The target was an antitoxin VbhA domain-containing protein from Sphingomonadales, possibly a single domain of it: MLDDWELWAAAQQVIKQHGAKAPTHVAQRIGELAAAGDLDGVQTWREIAERIDQLMDYRTGRPLSRQ

The starting design was an 83-residue minibinder: SEEEEEARKEHLKRLRKLIDEYLKIAEDLEKKYKKAGKFPKELKKKIKKMKRDLRKAKKDENLTVDEIMDAAEPVFDYGLENQ

Predicted structure:
């Protein structure tokens, strides 16, 4: 399990690498981990995806969505 | 409009809360490396700059999330590269 530092750092890195496609990239990563049965990896990447969504929502100026 | 101004204030409040979270991360990293007895000079400088930039950003009435992300990037990149 990553701590907050590692989760936010990963979220920023994915956004830096993939731009607007960051949520799609993470969804694909989660799907691969789920197919492999790596449930800890799925949970970790869901936490990263949540932070990606927050940062990208802030860019649009819209209220934060947790869902 | 009044609704737009309230949304802007709420957005700014959320960004400032993210700054507080990033400042806590910076402070926790300093504490971690001081306890380890091995605090690279390069990392120490990056963390000090991150904290300065975040505190300045907190006073910016035109704050953007990119300003926050840019402030943290050198520290976050260091951590990803050295793990």
């Amino acid at each position: 399990m990553l701590d907050d530092w590692e989760l936010w750092a990963a979220a920023q890195q994915v956004i830096k690498q993939h731009g607007a496609k960051a949520p799609t990239h993470v969804a694909q990563r989660i799907g691969e981990l789920a197919a492999a049965g790596d449930l800890d990896g799925v949970q970790t990447w869901r936490e990263i995806a949540e932070r990606i969504d927050q940062l990208m929502d802030y860019r649009t100026g819209r209220p934060l969505s947790r869902q | 409009s009044e609704e737009e101004e309230e949304a802007r204030k709420e957005h700014l409040k959320r960004l400032r809360k993210l700054i507080d979270e990033y400042l806590k991360i910076a402070e926790d990293l300093e504490k971690k490396y001081k306890k380890a007895g091995k605090f690279p000079k390069e990392l120490k400088k990056k963390i000090k700059k991150m904290k300065r930039d975040l505190r300045k950003a907190k006073k910016d009435e035109n704050l953007t999330v990119d300003e926050i992300m840019d402030a943290a990037e050198p520290v976050f990149d260091y951590g990803l590269e050295n793990q």

The site was mostly helical. The target offered aromatic surfaces at Trp5, Trp8 and Tyr58, a polar side chain at Gln12, and positive charges at Lys16 and Arg59, and the binder met these with its first and third helices. All structures and binding outcomes here were computed, and none was measured. Each design was made by substitution in the template, meaning the best binder so far, and was compared with it.

The first design combined E21D, Y22F and G79E. In helix 1, binder Glu21 had hydrogen-bonded to target Trp8 near the like-charged target Asp4, while binder Tyr22 lay against target Trp8 and hydrogen-bonded to target Gln12. Binder Gly79, in helix 3, had grazed target Trp5. The predicted outcome was a large loss. Binder Asp21 made no lasting contact, Phe22 kept only target Trp8, and Glu79 rested on target Trp5. Shortening the acid and removing the hydroxyl eliminated their hydrogen bonds, which probably outweighed the new packing.

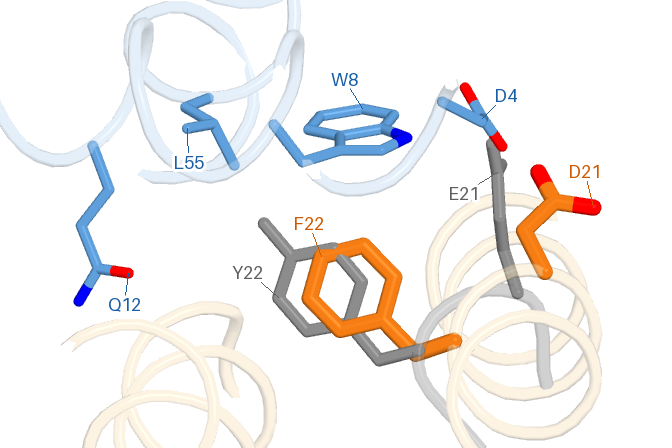
Y22F and E21D beside target Asp4, Trp8 and Gln12, with old side chains in gray, new ones in orange and target residues in blue. Here and below, any dashes link polar atoms that lie close in one sampled model; only those that persist from model to model count as bonds in the text.

Next came L18W, E21F and L29Y, all in helix 1. Binder Leu18 had touched target Trp8 and Tyr58, binder Glu21 had bonded to target Trp8, and binder Leu29 had covered target Trp5. This variant was predicted to engage the target about as strongly as the template did, and it was not kept. The pose shifted: binder Trp18 reached target Leu55, Tyr58 and Arg59, binder Phe21 met target Trp8 and Tyr58, and binder Tyr29 hydrogen-bonded to target Trp5. Binder His11, Arg14 and Leu15 all left target Tyr58, so the larger rings apparently traded old contacts for new ones.

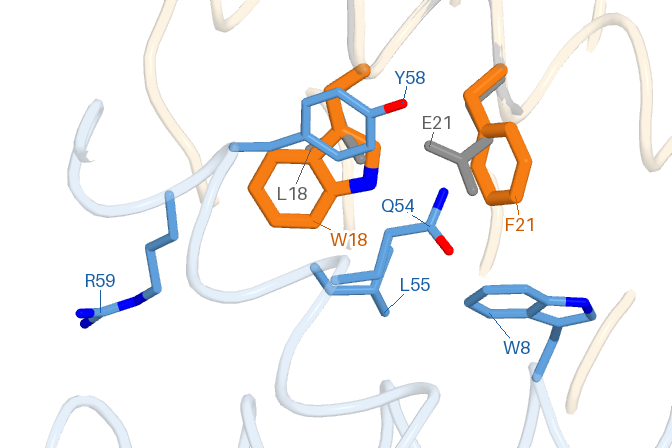
L18W and E21F near target Trp8, Leu55, Tyr58 and Arg59, with the old binder laid onto the new pose.

L18E, F76Y and L80A altered both contacting helices. Binder Leu18 had sat against target Trp8 and Tyr58. In helix 3, binder Phe76 had spanned target Trp5, Trp8, Ala9 and Gln12, and binder Leu80 had met target Ala9 and Gln13. The variant showed far poorer predicted binding. It could not be placed reliably on the target, so its contacts were unknown. Burying a charge among aromatic rings is generally costly, but the added hydroxyl and trimmed leucine could also have contributed.

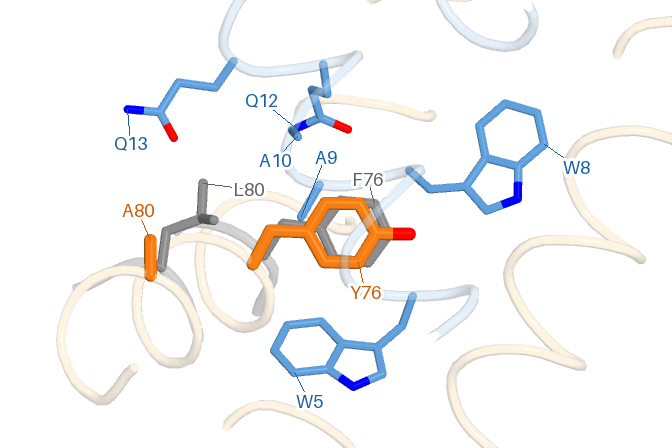
F76Y and L80A with target Trp5, Trp8, Ala9, Gln12 and Gln13.

E3L, H11N and A36S all fell in helix 1. Of the old binder residues, only His11 had made steady contact, with target Tyr58 and Gly61. Predicted binding improved, and this design became the template. Binder Asn11 touched only target Gly61, binder Leu3 and Ser36 stayed off the interface, and binder Leu80 lost target Gln13. The contacts did not explain the gain, and no single substitution could be credited.

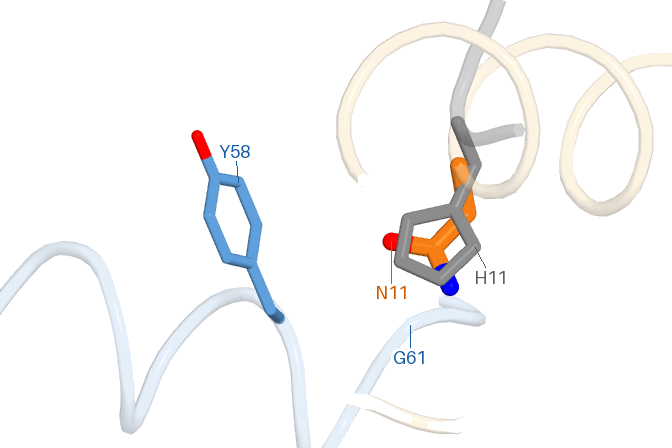
H11N beside target Tyr58 and Gly61.

M69F, E73D and G79A followed in helix 3. Binder Met69 had nestled against target Gln12, Ile15 and Leu55, with a backbone hydrogen bond to that glutamine. Binder Glu73 had formed a salt bridge with target Lys16, and binder Gly79 had skimmed target Trp5. Against the template, the computed result was a large loss. Binder Phe69 added target Lys16, binder Asp73 kept the bridge and bonded to target Gln12, and binder Ala79 met target Trp5. Elsewhere, however, binder Leu18 and Tyr22 came off target Trp8, and binder Val65 left target Tyr58. The local additions may have disturbed more valuable aromatic packing.

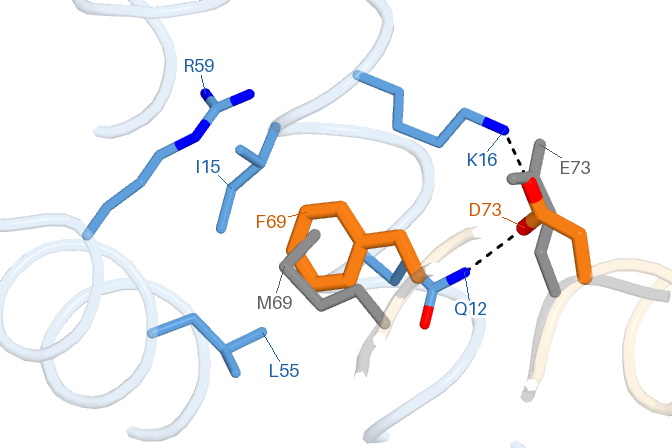
M69F and E73D among target Gln12, Ile15, Lys16 and Leu55.

Another design carried N11L, D66Y and Q83L. Binder Asn11 had touched target Gly61, binder Asp66 in helix 3 had formed a salt bridge with target Arg59, and the binder's terminal Gln83 had leaned on target Trp5. The variant was modelled as engaging the target more strongly than the template did, and all three substitutions were carried forward. Binder Leu11 settled on target Tyr58, binder Tyr66 lay against target Arg59 and hydrogen-bonded to it, and binder Leu83 only brushed target Trp5. Leucine against an aromatic ring was a plausible source of the gain, though this design did not isolate it.

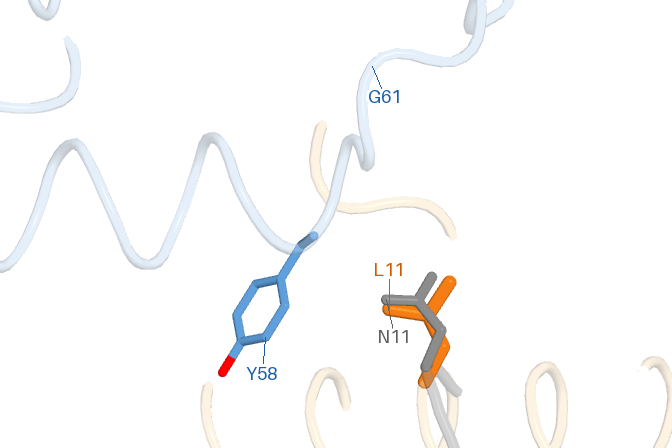
N11L beside target Tyr58 and Gly61.

E21M, I25H and Y66W came next. Binder Glu21 and Tyr66 had hydrogen-bonded to target Trp8 and Arg59 respectively, and binder Ile25, in helix 1, had contacted target Asp4, Trp5 and Trp8. The variant showed poorer computed binding. Binder Met21 and Trp66 still touched their partners but lost the hydrogen bonds. Binder His25 bonded to target Asp4 while giving up target Trp8. The new polar contact probably failed to repay these losses.

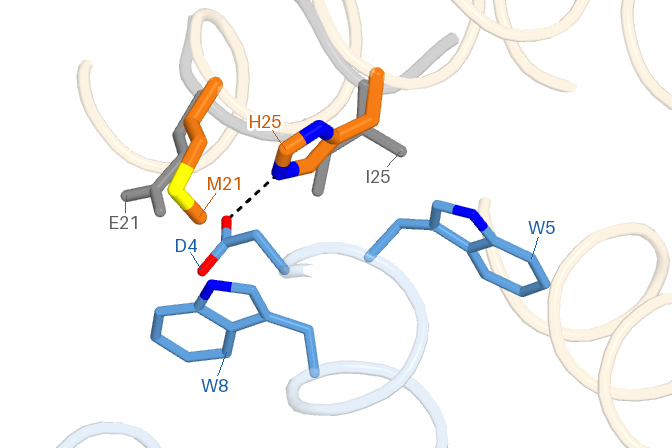
I25H and E21M with target Asp4, Trp5 and Trp8.

E73P was tried alone, replacing the binder glutamate that had paired with target Lys16. Predicted binding weakened greatly relative to the template, and no dependable arrangement of the complex emerged. Proline cannot form that salt bridge and lacks the backbone NH that a helix needs, so it may have both removed a contact and distorted helix 3.

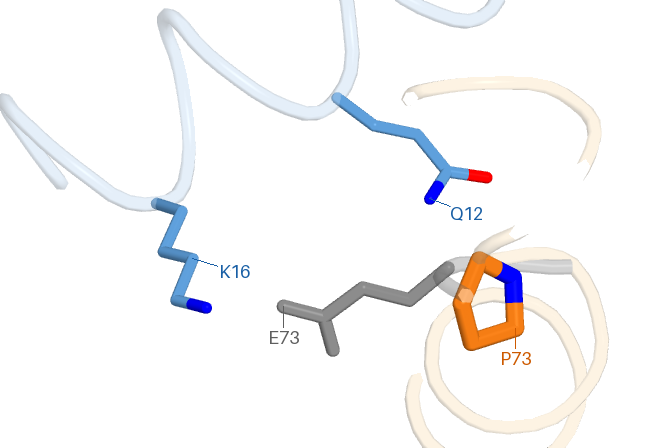
E73P near target Gln12 and Lys16, with the variant laid onto the template's pose.

L15P, M69Q and D70N were then combined. Binder Leu15, in helix 1, had rested on target Tyr58, binder Met69 had touched target Gln12 and Ile15, and neighbouring binder Asp70 had no steady partner. The expected outcome against the template was a loss. Binder Pro15 scarcely reached target Tyr58, binder Gln69 exchanged target Ile15 for target Leu55, and binder Asn70 remained free. Binder Leu11 also left target Tyr58, and binder Glu21 lost its bond to target Trp8. That pattern suggested that proline had disturbed helix 1, although the more polar residue at binder position 69 might have mattered too.

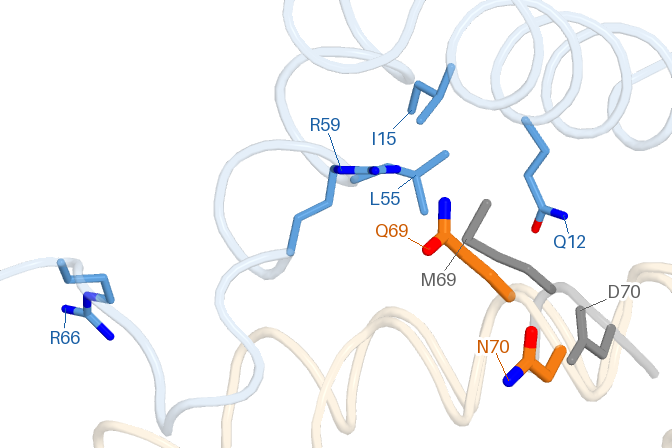
M69Q and D70N with target Gln12, Ile15, Leu55 and Arg59.

E10A removed a helix 1 charge that had made no consistent contact with the target. This variant was predicted to hold the target about as strongly as the template, which stayed in place. Binder Ala10 made no contact either, consistent with a position that contributed little.

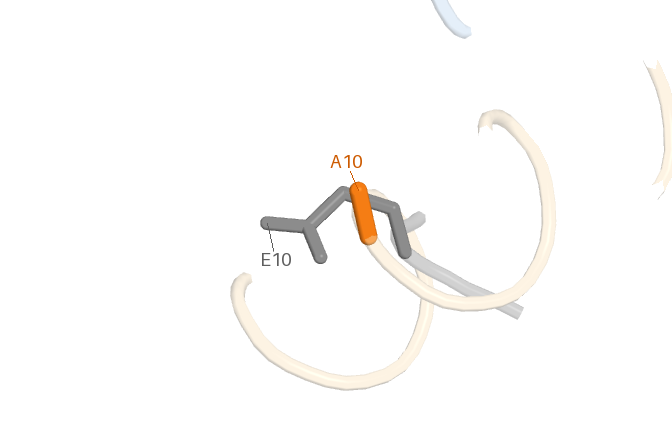
E10A, with no target residue close enough to be drawn.

L83Q restored the binder's original terminal residue, where leucine had lightly touched target Trp5. The variant showed essentially unchanged predicted binding, and the template kept Leu83. Binder Gln83 found no stable partner. This reversal suggested that Q83L had contributed little to the earlier gain.

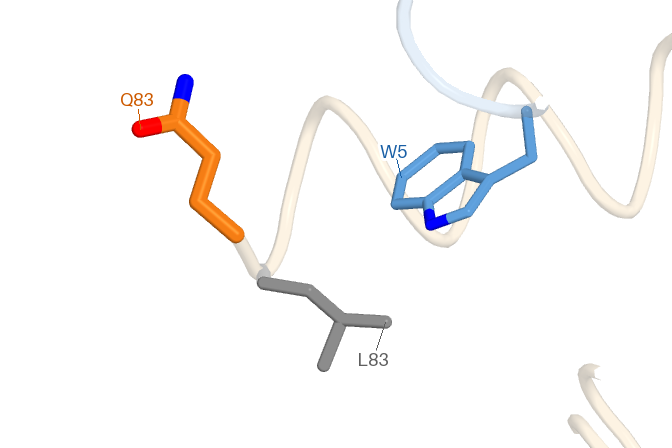
L83Q beside target Trp5.

D70W put a large ring in helix 3, where binder Asp70 had lacked a steady contact. Computed binding was about level with the template, and the substitution was not retained. Binder Trp70 merely grazed target Leu64, probably burying too little surface to matter.

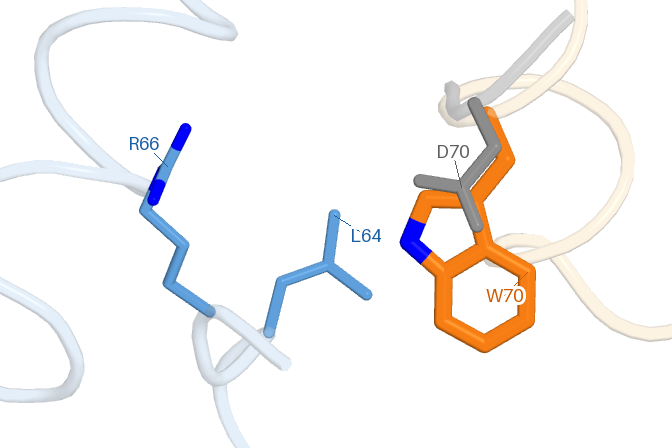
D70W near target Leu64 and Arg66.

L29M, L80N and L83R were made together. Binder Leu29 had covered target Trp5, binder Leu80 had sat on target Ala9, and binder Leu83 had brushed target Trp5. With the template as the comparison, the modelled outcome was a loss. Binder Met29 kept its contact, but Asn80 hardly reached target Trp5 and Ala9, and binder Arg83 had no steady partner. Losing nonpolar cover over target Ala9 was a likely cause, though it was not tested separately.

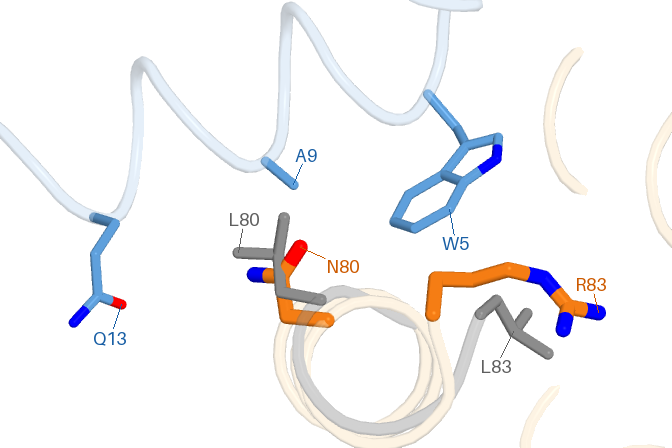
L80N and L83R with target Trp5, Ala9 and Gln13.

Y66D returned aspartate to the binder position where tyrosine had lain against target Arg59 and hydrogen-bonded to it. The variant was predicted to engage the target more strongly than the template did, and it became the new template. Binder Asp66 re-formed the salt bridge, suggesting that this arginine was better served by an opposite charge than by a ring. It also implied that D66Y had been carried along earlier despite a cost of its own.

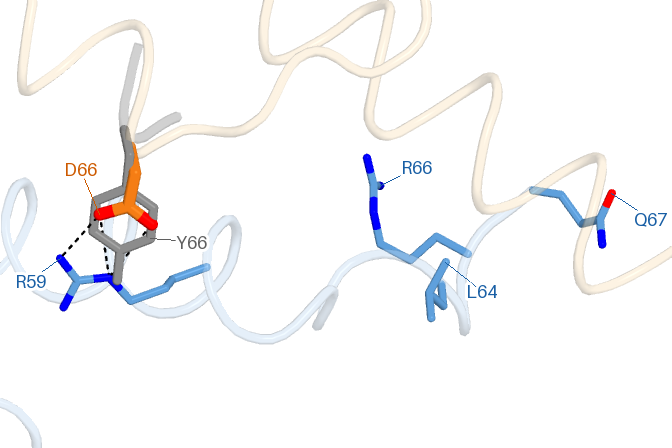
Y66D with target Arg59, Leu64, Arg66 and Gln67.

L29M, F76Y and L80F changed neighbouring nonpolar contacts. Binder Leu29 had touched target Trp5, binder Phe76 had spanned target Trp5, Trp8, Ala9 and Gln12, and binder Leu80 had met target Ala9 and Gln13. The variant showed poorer modelled binding. Binder Met29 and Tyr76 kept the same partners, binder Phe80 swapped target Gln13 for target Ala10, and binder Lys32 gained a salt bridge to target Asp3. These contacts gave no clear reason for the loss.

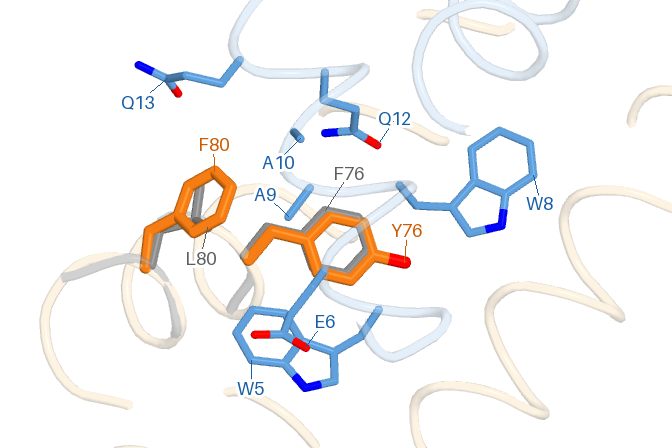
F76Y and L80F among target Trp5, Trp8, Ala9, Ala10, Gln12 and Gln13.

L3D, A7I and Y22D lay along helix 1. Binder Leu3 had made no steady contact, and binder Ala7 had skimmed target Pro63, Leu64 and Arg66. Binder Tyr22 had rested on target Trp8 while bonding to target Gln12. Predicted binding weakened sharply relative to the template, with no trustworthy pose to inspect. Replacing an interface ring with a short acid was a plausible cause, but the other substitutions could not be excluded.

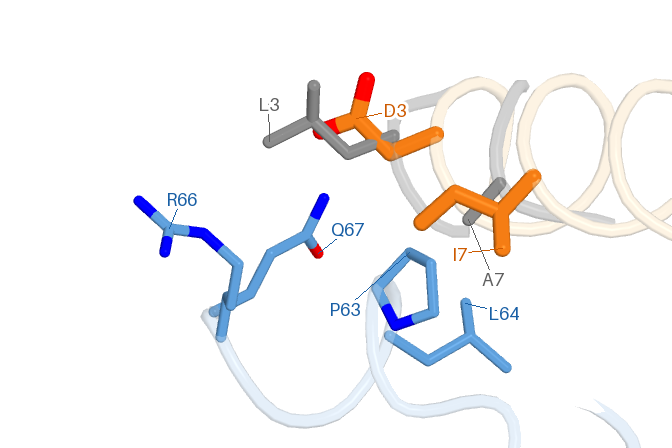
A7I and L3D near target Pro63, Leu64, Arg66 and Gln67.

The best design overall was the template left by Y66D: SELEEEARKELLKRLRKLIDEYLKIAEDLEKKYKKSGKFPKELKKKIKKMKRDLRKAKKDENLTVDEIMDAAEPVFDYGLENL

It differed from the start by E3L, H11L, A36S and Q83L. Its predicted binding was far better than the starting design's, and its interface was modelled with confidence. In that model, binder Leu11 lay on target Tyr58 and binder Leu83 on target Trp5, while binder Glu10 paired with target Arg66. The single substitutions at binder positions 10 and 83 had suggested that neither mattered much.

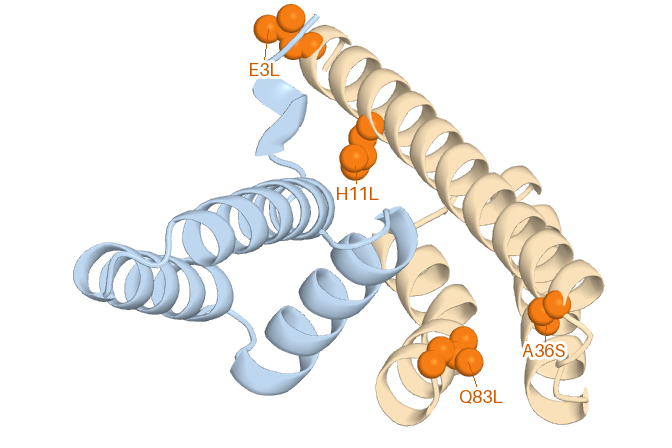
The whole final complex, with the target in pale blue, the binder in pale orange and side chains that differ from the start as orange spheres.

Taken together, the predictions favored nonpolar cover for the target's aromatic residues. Binder Leu11, Leu15, Leu18 and Val65 surrounded target Tyr58, while binder Leu18, Ile25, Leu29 and Phe76 covered target Trp5 and Trp8. Binder Met69 suited the patch at target Gln12, Ile15 and Leu55, and binder Leu80 suited target Ala9. Around this packing, the favored designs kept hydrogen bonds from binder Glu21 to target Trp8 and from binder Tyr22 to target Gln12. They also placed acids opposite the target's positive charges: binder Glu73 and Asp77 at target Lys16, and binder Asp66, the preference most directly tested, at target Arg59.

The predictions disfavored designs with proline in a contacting helix, acids at binder positions 18 or 22, or replacements for binder Met69, Phe76 or Leu80, although most of that evidence came from grouped substitutions. Added bulk brought no predicted benefit when it only grazed the target or came at the expense of existing packing on target Trp8 and Tyr58.